The target was a bacterial phosphoesterase.

Target sequence: MTRIGLISDTHGLLRPQALAALAGCAHIVHAGDIGDPAILDALARIAPVSAVRGNNDREPWAENVPEQLGFKVAGLRVHLLHEIAHLRLESLSPKPQVVIYGHSHKPLVERRDGLLYVNPGSAGPRRFRLPVSVAELLVDESGAPSARIIELVSD

Starting minibinder: SEELLARVVREVDELVKKPPGVSDEEWLEAAAALVKEAIQRAVDSSDEKQRRAFMRQANRLVIALYMAVGSPELLWKFYNSVEPSYKEYAESLQ

Modelled complex:
Amino acid sequence: MTRIGLISDTHGLLRPQALAALAGCAHIVHAGDIGDPAILDALARIAPVSAVRGNNDREPWAENVPEQLGFKVAGLRVHLLHEIAHLRLESLSPKPQVVIYGHSHKPLVERRDGLLYVNPGSAGPRRFRLPVSVAELLVDESGAPSARIIELVSD
Amino acid sequence: SEELLARVVREVDELVKKPPGVSDEEWLEAAAALVKEAIQRAVDSSDEKQRRAFMRQANRLVIALYMAVGSPELLWKFYNSVEPSYKEYAESLQ
């Protein structure tokens, strides 16, 4: 079983608990609103990183980070973007198996029309009583993906 | 100030590797104190560039310990000891 770490909306804060939860992942995905390029450098010491920029990643360093990204990991076609409203599935070929996004800070795992949608929630500063979380994408030996939310802190 | 940041950088540089003759527990205790100080300086900074610079030093040290310390129990104790400082920093960004 392959573990892929999913993190989003760090907004310049990388919590030690997020690092612990991502330990042992084969790959890390950052769904945007990173806030500080040092966060990407830090995550890269744990595992290879695929990242997109969010609506708040506007400094010069973010020019090197794409707005959307299609890639393969553990045999899965993954599409990564910050804001789900910008998804245009009909323009993607081949179609992804997993869509990873952020922005809302609301963790969600949902299957829809044969696709797996995952929002890991926000690992950054807590907002509007939403949880602080990351997620993991699990790929079994058959190549079937599943995901779960990992809450990091409690009030 | 620039002088405070330069001192924190030097101290972090000295602690990103375990000092000779120091146990893992002693190293983590010294690192926790420095992480808390760096974060407090970040919280107290009115300049965003300086604030980020202090947080980068805290994060450098946390990652160095994560990469070098093999005991999950010691790492969880360390993480829990610095977590209130990270929470304070997060609130300061609001």
């Amino acid at each position: 079983m392959t573990r892929i770490g999913l993190i989003s909306d760090t907004h310049g804060l990388l919590r030690p608990q997020a690092l612990a939860a991502l330990a042992g992942c084969a790959h890390i995905v950052h769904a945007g609103d990173i806030g500080d390029p040092a966060i990407l450098d830090a995550l890269a010491r744990i595992a290879p990183v695929s990242a997109v920029r969010g609506n708040n990643d506007r400094e010069p360093w973010a020019e090197n980070v794409p707005e959307q990204l299609g890639f393969k990991v553990a045999g899965l076609r993954v599409h990564l973007l910050h804001e789900i409203a910008h998804l245009r599935l009909e323009s993607l070929s081949p179609k992804p198996q997993v869509v990873i996004y952020g922005h809302s800070h609301k963790p969600l795992v949902e299957r829809r029309d044969g696709l797996l949608y995952v929002n890991p929630g926000s690992a950054g500063p807590r907002r509007f009583r939403l949880p602080v979380s990351v997620a993991e994408l699990l790929v079994d030996e058959s190549g079937a993906p599943s995901a779960r939310i990992i809450e990091l802190v409690s009030d | 100030s620039e002088e405070l940041l330069a001192r924190v950088v030097r101290e972090v540089d000295e602690l990103v590797k375990k000092p000779p003759g120091v146990s893992d527990e002693e190293w983590l205790e010294a690192a926790a104190a420095l992480v808390k100080e760096a974060i407090q300086r970040a919280v107290d900074s009115s300049d965003e560039k300086q604030r980020r610079a202090f947080m980068r030093q805290a994060n450098r040290l946390v990652i160095a310990l994560y990469m070098a310390v093999g005991s999950p129990e010691l790492l969880w104790k360390f993480y829990n000891s610095v977590e209130p400082s990270y929470k304070e920093y997060a609130e300061s960004l609001q």

All structures and outcomes here came from computational modelling, so they are predictions that no experiment has checked.

## Trial 1: Position 89

We began in the binder's fourth helix, changing Tyr89 to Lys. The tyrosine only grazed the target's Gly12 and Leu13.

The design ranked far lower, and the starting sequence remained our template, the design to beat. The model could no longer place the binder reliably. Such faint contacts hardly explained the loss, but the ring may have supported the binder's own structure.

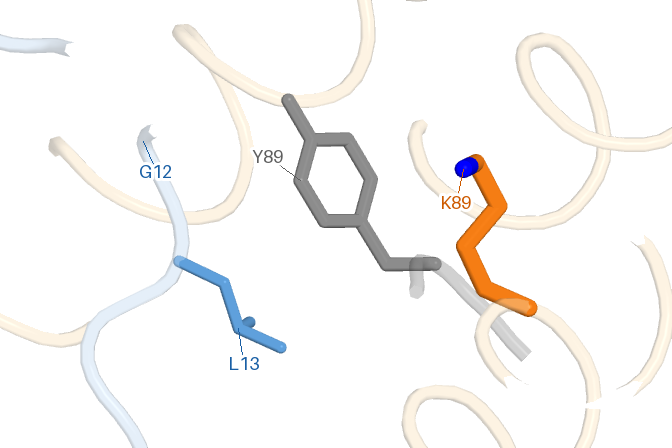
Tyr89 to Lys beside the target's Gly12 and Leu13, with the old side chain gray, the new one orange and target residues blue. These views use one predicted model apiece and draw its polar contacts as dashes; some don't hold up in repeat predictions, and the text doesn't count them.

## Trial 2: Position 90

Next door, we changed Ala90 to Pro. The alanine rested against the target's Pro125.

The ranking stayed about level, and we kept the template. Proline made no lasting target contact, and the binder shifted, bringing its Gln94 against Pro125 and its Ile63 against the target's Leu14. Proline disrupts helices, but perhaps cost little this near the chain's end.

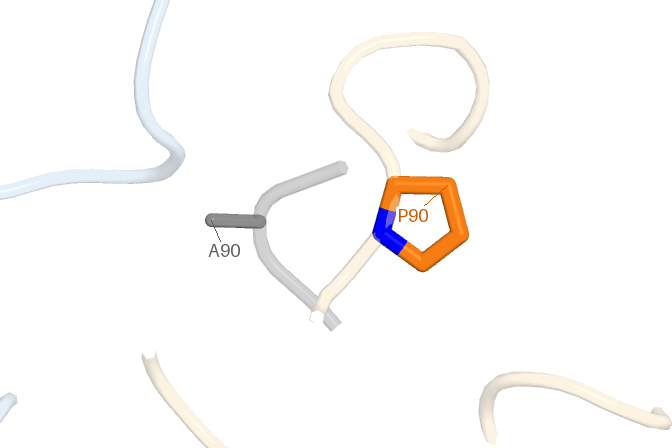
Ala90 to Pro, with the old binder superimposed on the new pose.

## Trial 3: Position 83

Also in the fourth helix, we tried Glu83 to Gln. The glutamate lightly brushed the target's Arg15, Gln17 and Val153.

This design ranked lower and was dropped. Its position on the target became uncertain. Glutamine has a similar shape but no charge, so a well-placed negative charge near Arg15 may have mattered.

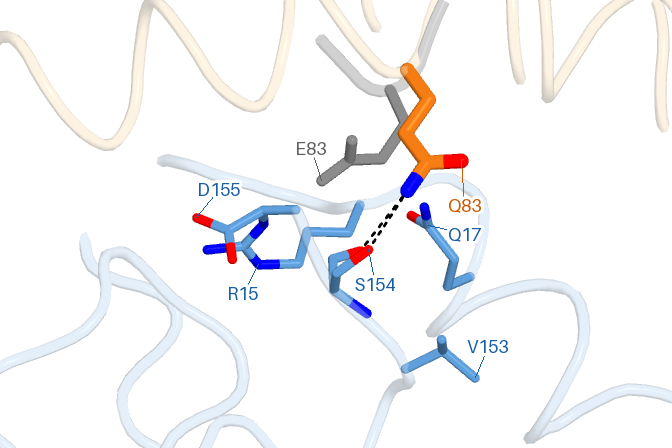
Glu83 to Gln near the target's Arg15, Gln17 and Val153.

## Trial 4: Position 79

One turn earlier came Tyr79 to His, replacing a ring that leaned on the target's Pro16.

The ranking hardly moved, so tyrosine stayed. Histidine lay against the target's Gln17 instead and formed a hydrogen bond with it, apparently an even trade.

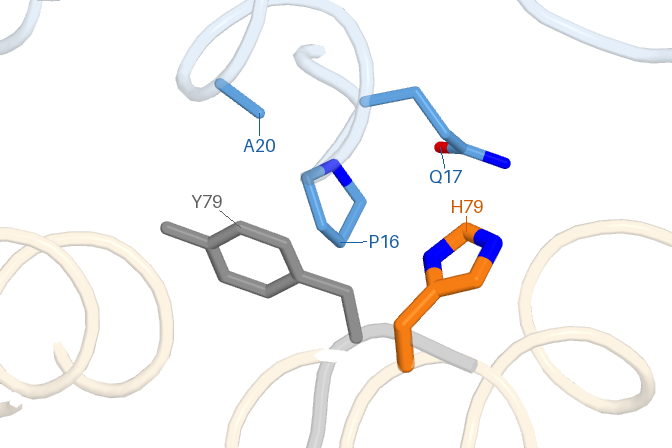
Tyr79 to His with the target's Pro16, Gln17 and Ala20.

## Trial 5: Position 83 again

We then tried Glu83 to Asp, at the residue skimming the target's Arg15, Gln17 and Val153.

It ranked lower than the template, again without a dependable pose. Aspartate keeps the charge on a shorter side chain. Together with the glutamine result, this suggested that the position needed both charge and reach.

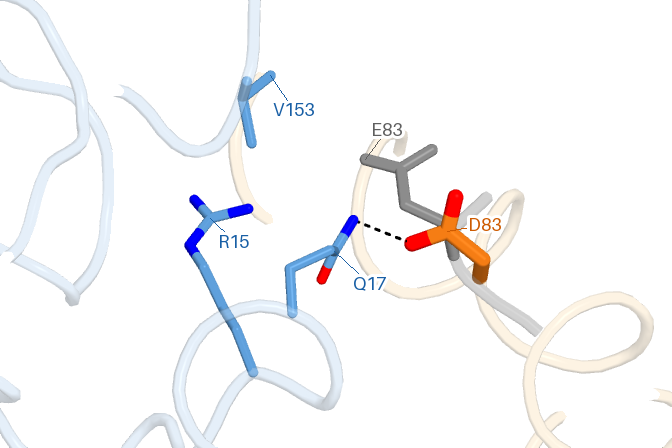
Glu83 to Asp near the target's Arg15, Gln17 and Val153.

## Trial 6: Position 87

Further along that helix, we changed Lys87 to Asn. The lysine had only marginal contact with the target's Asp155.

The two designs ranked about equally, and the template stood. Asparagine hydrogen-bonded to the target's Arg15, while the binder's Arg52 lost its bond to the backbone of the target's Gly35. Gains and losses may have cancelled.

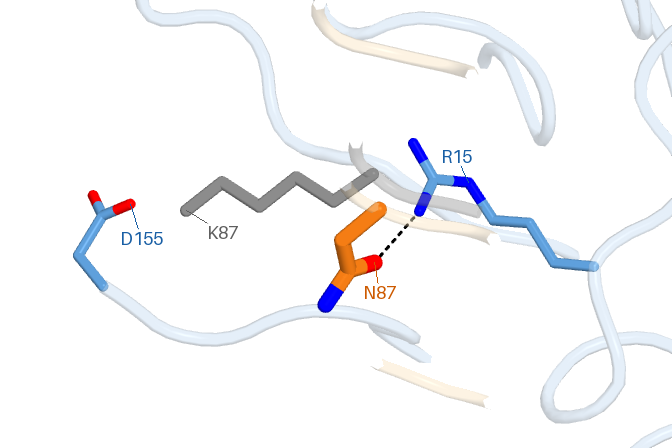
Lys87 to Asn with the target's Arg15 and Asp155.

## Trial 7: Position 59

In the binder's third helix, we changed Asn59 to Tyr. The asparagine scarcely reached the target's Leu14.

This design ranked far higher and became the template. Tyrosine nestled against the target's Leu14, Ala38 and Ile39 and hydrogen-bonded to the backbone of Gly12 and Leu14. The binder's Arg56 also gained a salt bridge to the target's Asp41, and its Ile63 and Leu93 met the target's Ile46 and Gly12, respectively. The likely lesson was that a large ring could fill a hydrophobic space that asparagine left open, with its hydroxyl reaching polar backbone atoms.

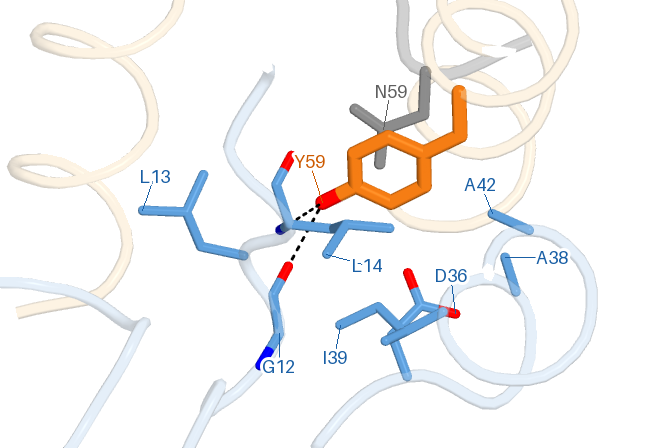
Asn59 to Tyr among the target's Gly12, Leu14, Ala38 and Ile39.

## Trial 8: Position 52

In the same helix, we tried Arg52 to Tyr. The arginine lay along the target's Asp36, hydrogen-bonded to the Gly35 backbone and made a salt bridge with Glu59.

The replacement ranked far lower, so arginine stayed. Tyrosine touched the target's Asp36 and Pro37 but made neither polar link, and the binder's Tyr59 lost its bond to Gly12. This acidic patch probably favored a positive side chain over a neutral ring.

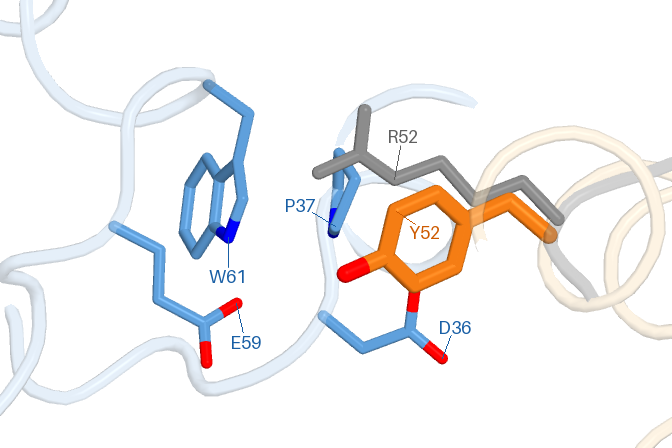
Arg52 to Tyr near the target's Asp36, Pro37 and Glu59, with the old binder superimposed on the new pose.

## Trial 9: Position 87 again

Back in the fourth helix, we changed Lys87 to Val. The lysine still just grazed the target's Asp155.

Down went the ranking, far lower than the template's. Valine found no stable target partner, and the binder's Val62 and Tyr66 came away from the target's Pro16. Since asparagine had been tolerated on the earlier template, the site may have preferred a polar residue to a branched hydrophobic one.

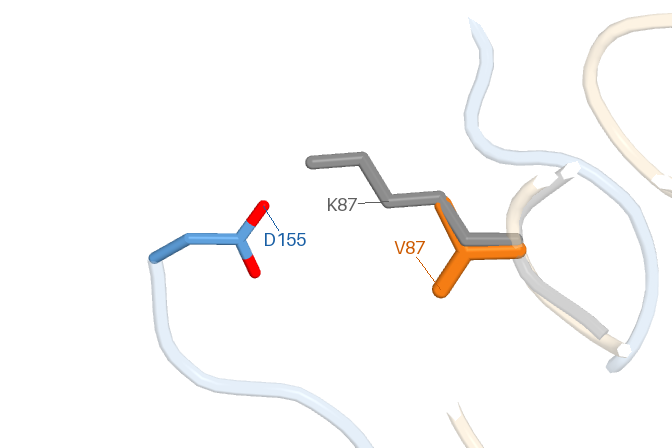
Lys87 to Val near the target's Asp155.

## Trial 10: Position 93

Near the end of that helix came Leu93 to Phe. The leucine sat against the target's Gly12 and Pro125.

The result ranked far lower and was set aside. Phenylalanine gave up both contacts and merely brushed the target's His11, while the binder's Val62 and Tyr66 again left Pro16. A bulkier, flatter side chain probably could not fit where leucine had.

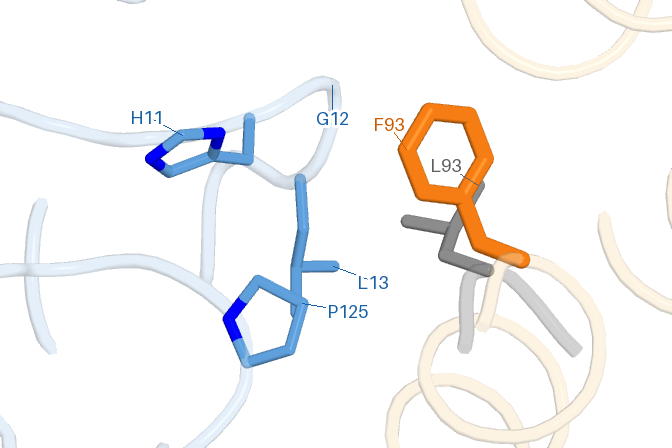
Leu93 to Phe with the target's His11, Gly12 and Pro125.

## Trial 11: Position 59 again

Next was Tyr59 to Val. This third-helix tyrosine contacted the target's Leu14, Ala38 and Ile39 and bonded to the Gly12 and Leu14 backbone.

Valine ranked far lower, and tyrosine was retained. Only a faint contact with the target's Ala42 took the place of those interactions. Both asparagine and valine were presumably too short, so hydrophobicity alone did not seem enough.

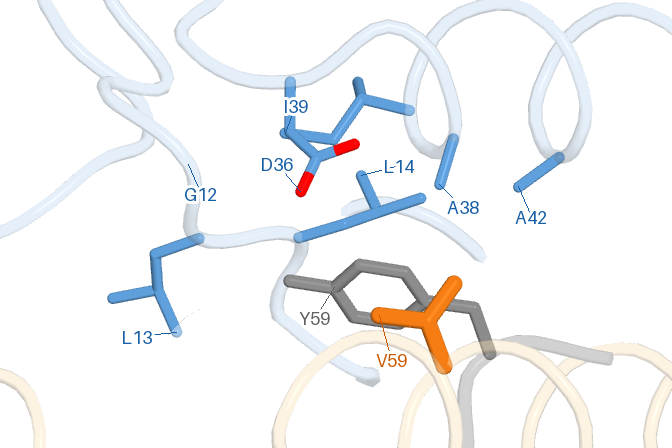
Tyr59 to Val among the target's Gly12, Leu14, Ile39 and Ala42.

## Trial 12: Position 86

In the fourth helix, we changed Tyr86 to Trp. The tyrosine rested on the target's Leu13 and Pro16.

The design ranked much the same, leaving the template unchanged. Tryptophan kept the Pro16 contact and hydrogen-bonded to the target's Leu14 backbone, while the binder's Tyr59 lost its backbone bonds. The new bond may have offset that loss, and either aromatic residue appeared acceptable.

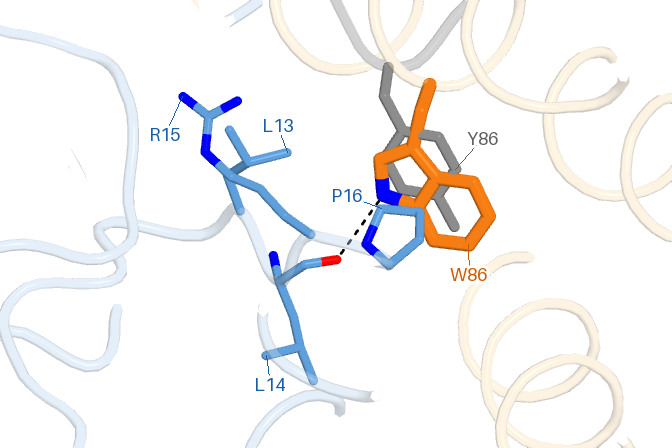
Tyr86 to Trp beside the target's Leu13, Leu14 and Pro16.

## Trial 13: Position 89 again

We returned with Tyr89 to Leu, where the ring made only glancing contact with the target's Gly12 and Leu13.

This ranked far lower and was not kept. Leucine actually made fuller contact with Leu13, but the binder's Val62 and Tyr66 lost the target's Pro16, and its Tyr79 lost a hydrogen bond to the target's Gln17. With both lysine and leucine faring badly, tyrosine may have been holding the binder in a suitable shape, though the contacts could not establish that.

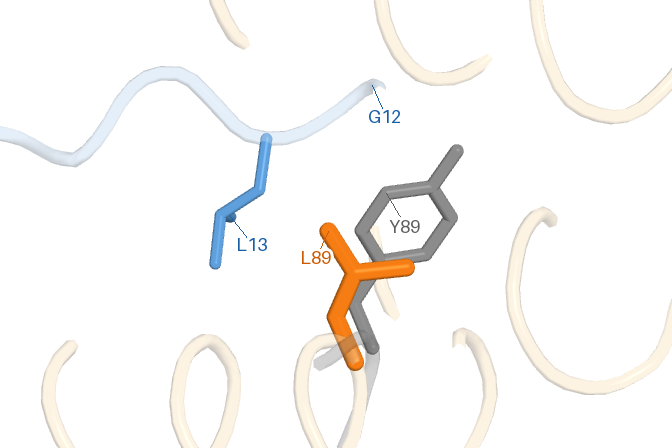
Tyr89 to Leu beside the target's Gly12 and Leu13.

## Trial 14: Position 66

In the third helix, Tyr66 to Phe removed the hydroxyl from a ring lying against the target's Pro16 and Ala20.

The design ranked higher, and we carried it forward as the template. The ring now met the target's Leu19, Ala23 and Ile46, and the binder's Glu83 took over from Tyr79 in hydrogen-bonding to the target's Gln17. Without a polar tip to accommodate, the ring could probably settle more comfortably into this hydrophobic patch.

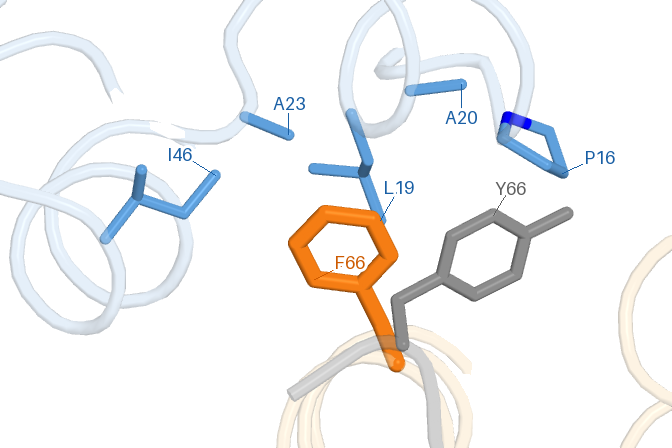
Tyr66 to Phe among the target's Pro16, Leu19, Ala20, Ala23 and Ile46.

## Trial 15: Position 46

In a binder loop, we changed Ser46 to Lys. The serine had no consistent contact with the target.

The ranking was essentially unchanged, and serine stayed. Lysine made no consistent contact either, which probably explained why the added charge mattered so little.

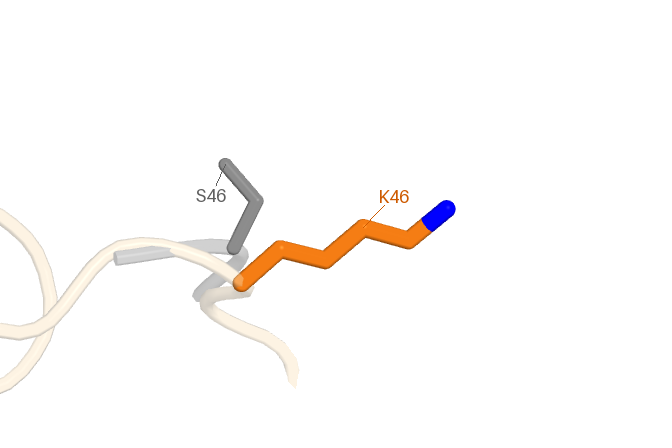
Ser46 to Lys, with no target residue close enough to show.

## The resulting design

The best design carried Asn59 to Tyr and Tyr66 to Phe. It ranked far higher than the start, with a confidently predicted interface.

Final sequence: SEELLARVVREVDELVKKPPGVSDEEWLEAAAALVKEAIQRAVDSSDEKQRRAFMRQAYRLVIALFMAVGSPELLWKFYNSVEPSYKEYAESLQ

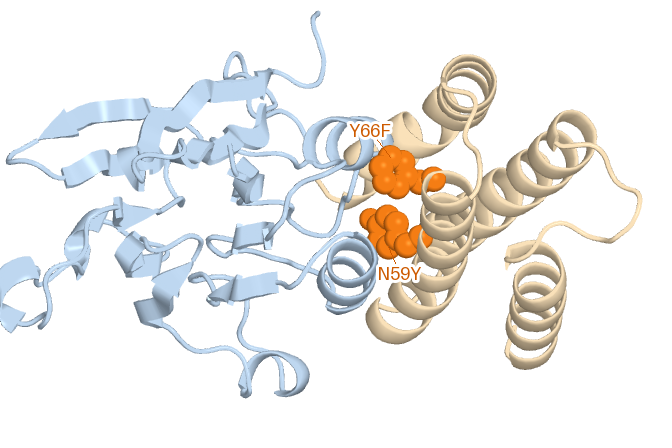
The final complex, with the target pale blue, the binder pale orange and the side chains that differ from the start as orange spheres.

So what did this target want from a binder? The predictions favored a hydrophobic face on the third helix. That meant tyrosine at binder position 59, long enough to reach the target's Leu14, Ile39 and nearby backbone, and phenylalanine at 66 against the target's Leu19, Ala23 and Ile46. The binder's Ile63 and Met67 completed this face, though neither was varied. Beside it, positive charge was favored at 52, facing the target's Glu59, while the binder's Arg56, also untested, paired with the target's Asp41.

On the fourth helix, the predictions favored tyrosine or histidine at 79, glutamate at 83 near the target's Gln17, a large aromatic at 86 against its Pro16, and leucine at 93 against its Gly12 and Pro125. They also favored a polar residue at 87 and tyrosine at 89.

The choices to avoid, by these predictions, were short side chains at 59, tyrosine at 52, phenylalanine at 93, valine at 87, glutamine or aspartate at 83, and lysine or leucine at 89. Those last three positions had hardly touched the target when they were changed, so light contact was no guarantee that a residue could safely be replaced.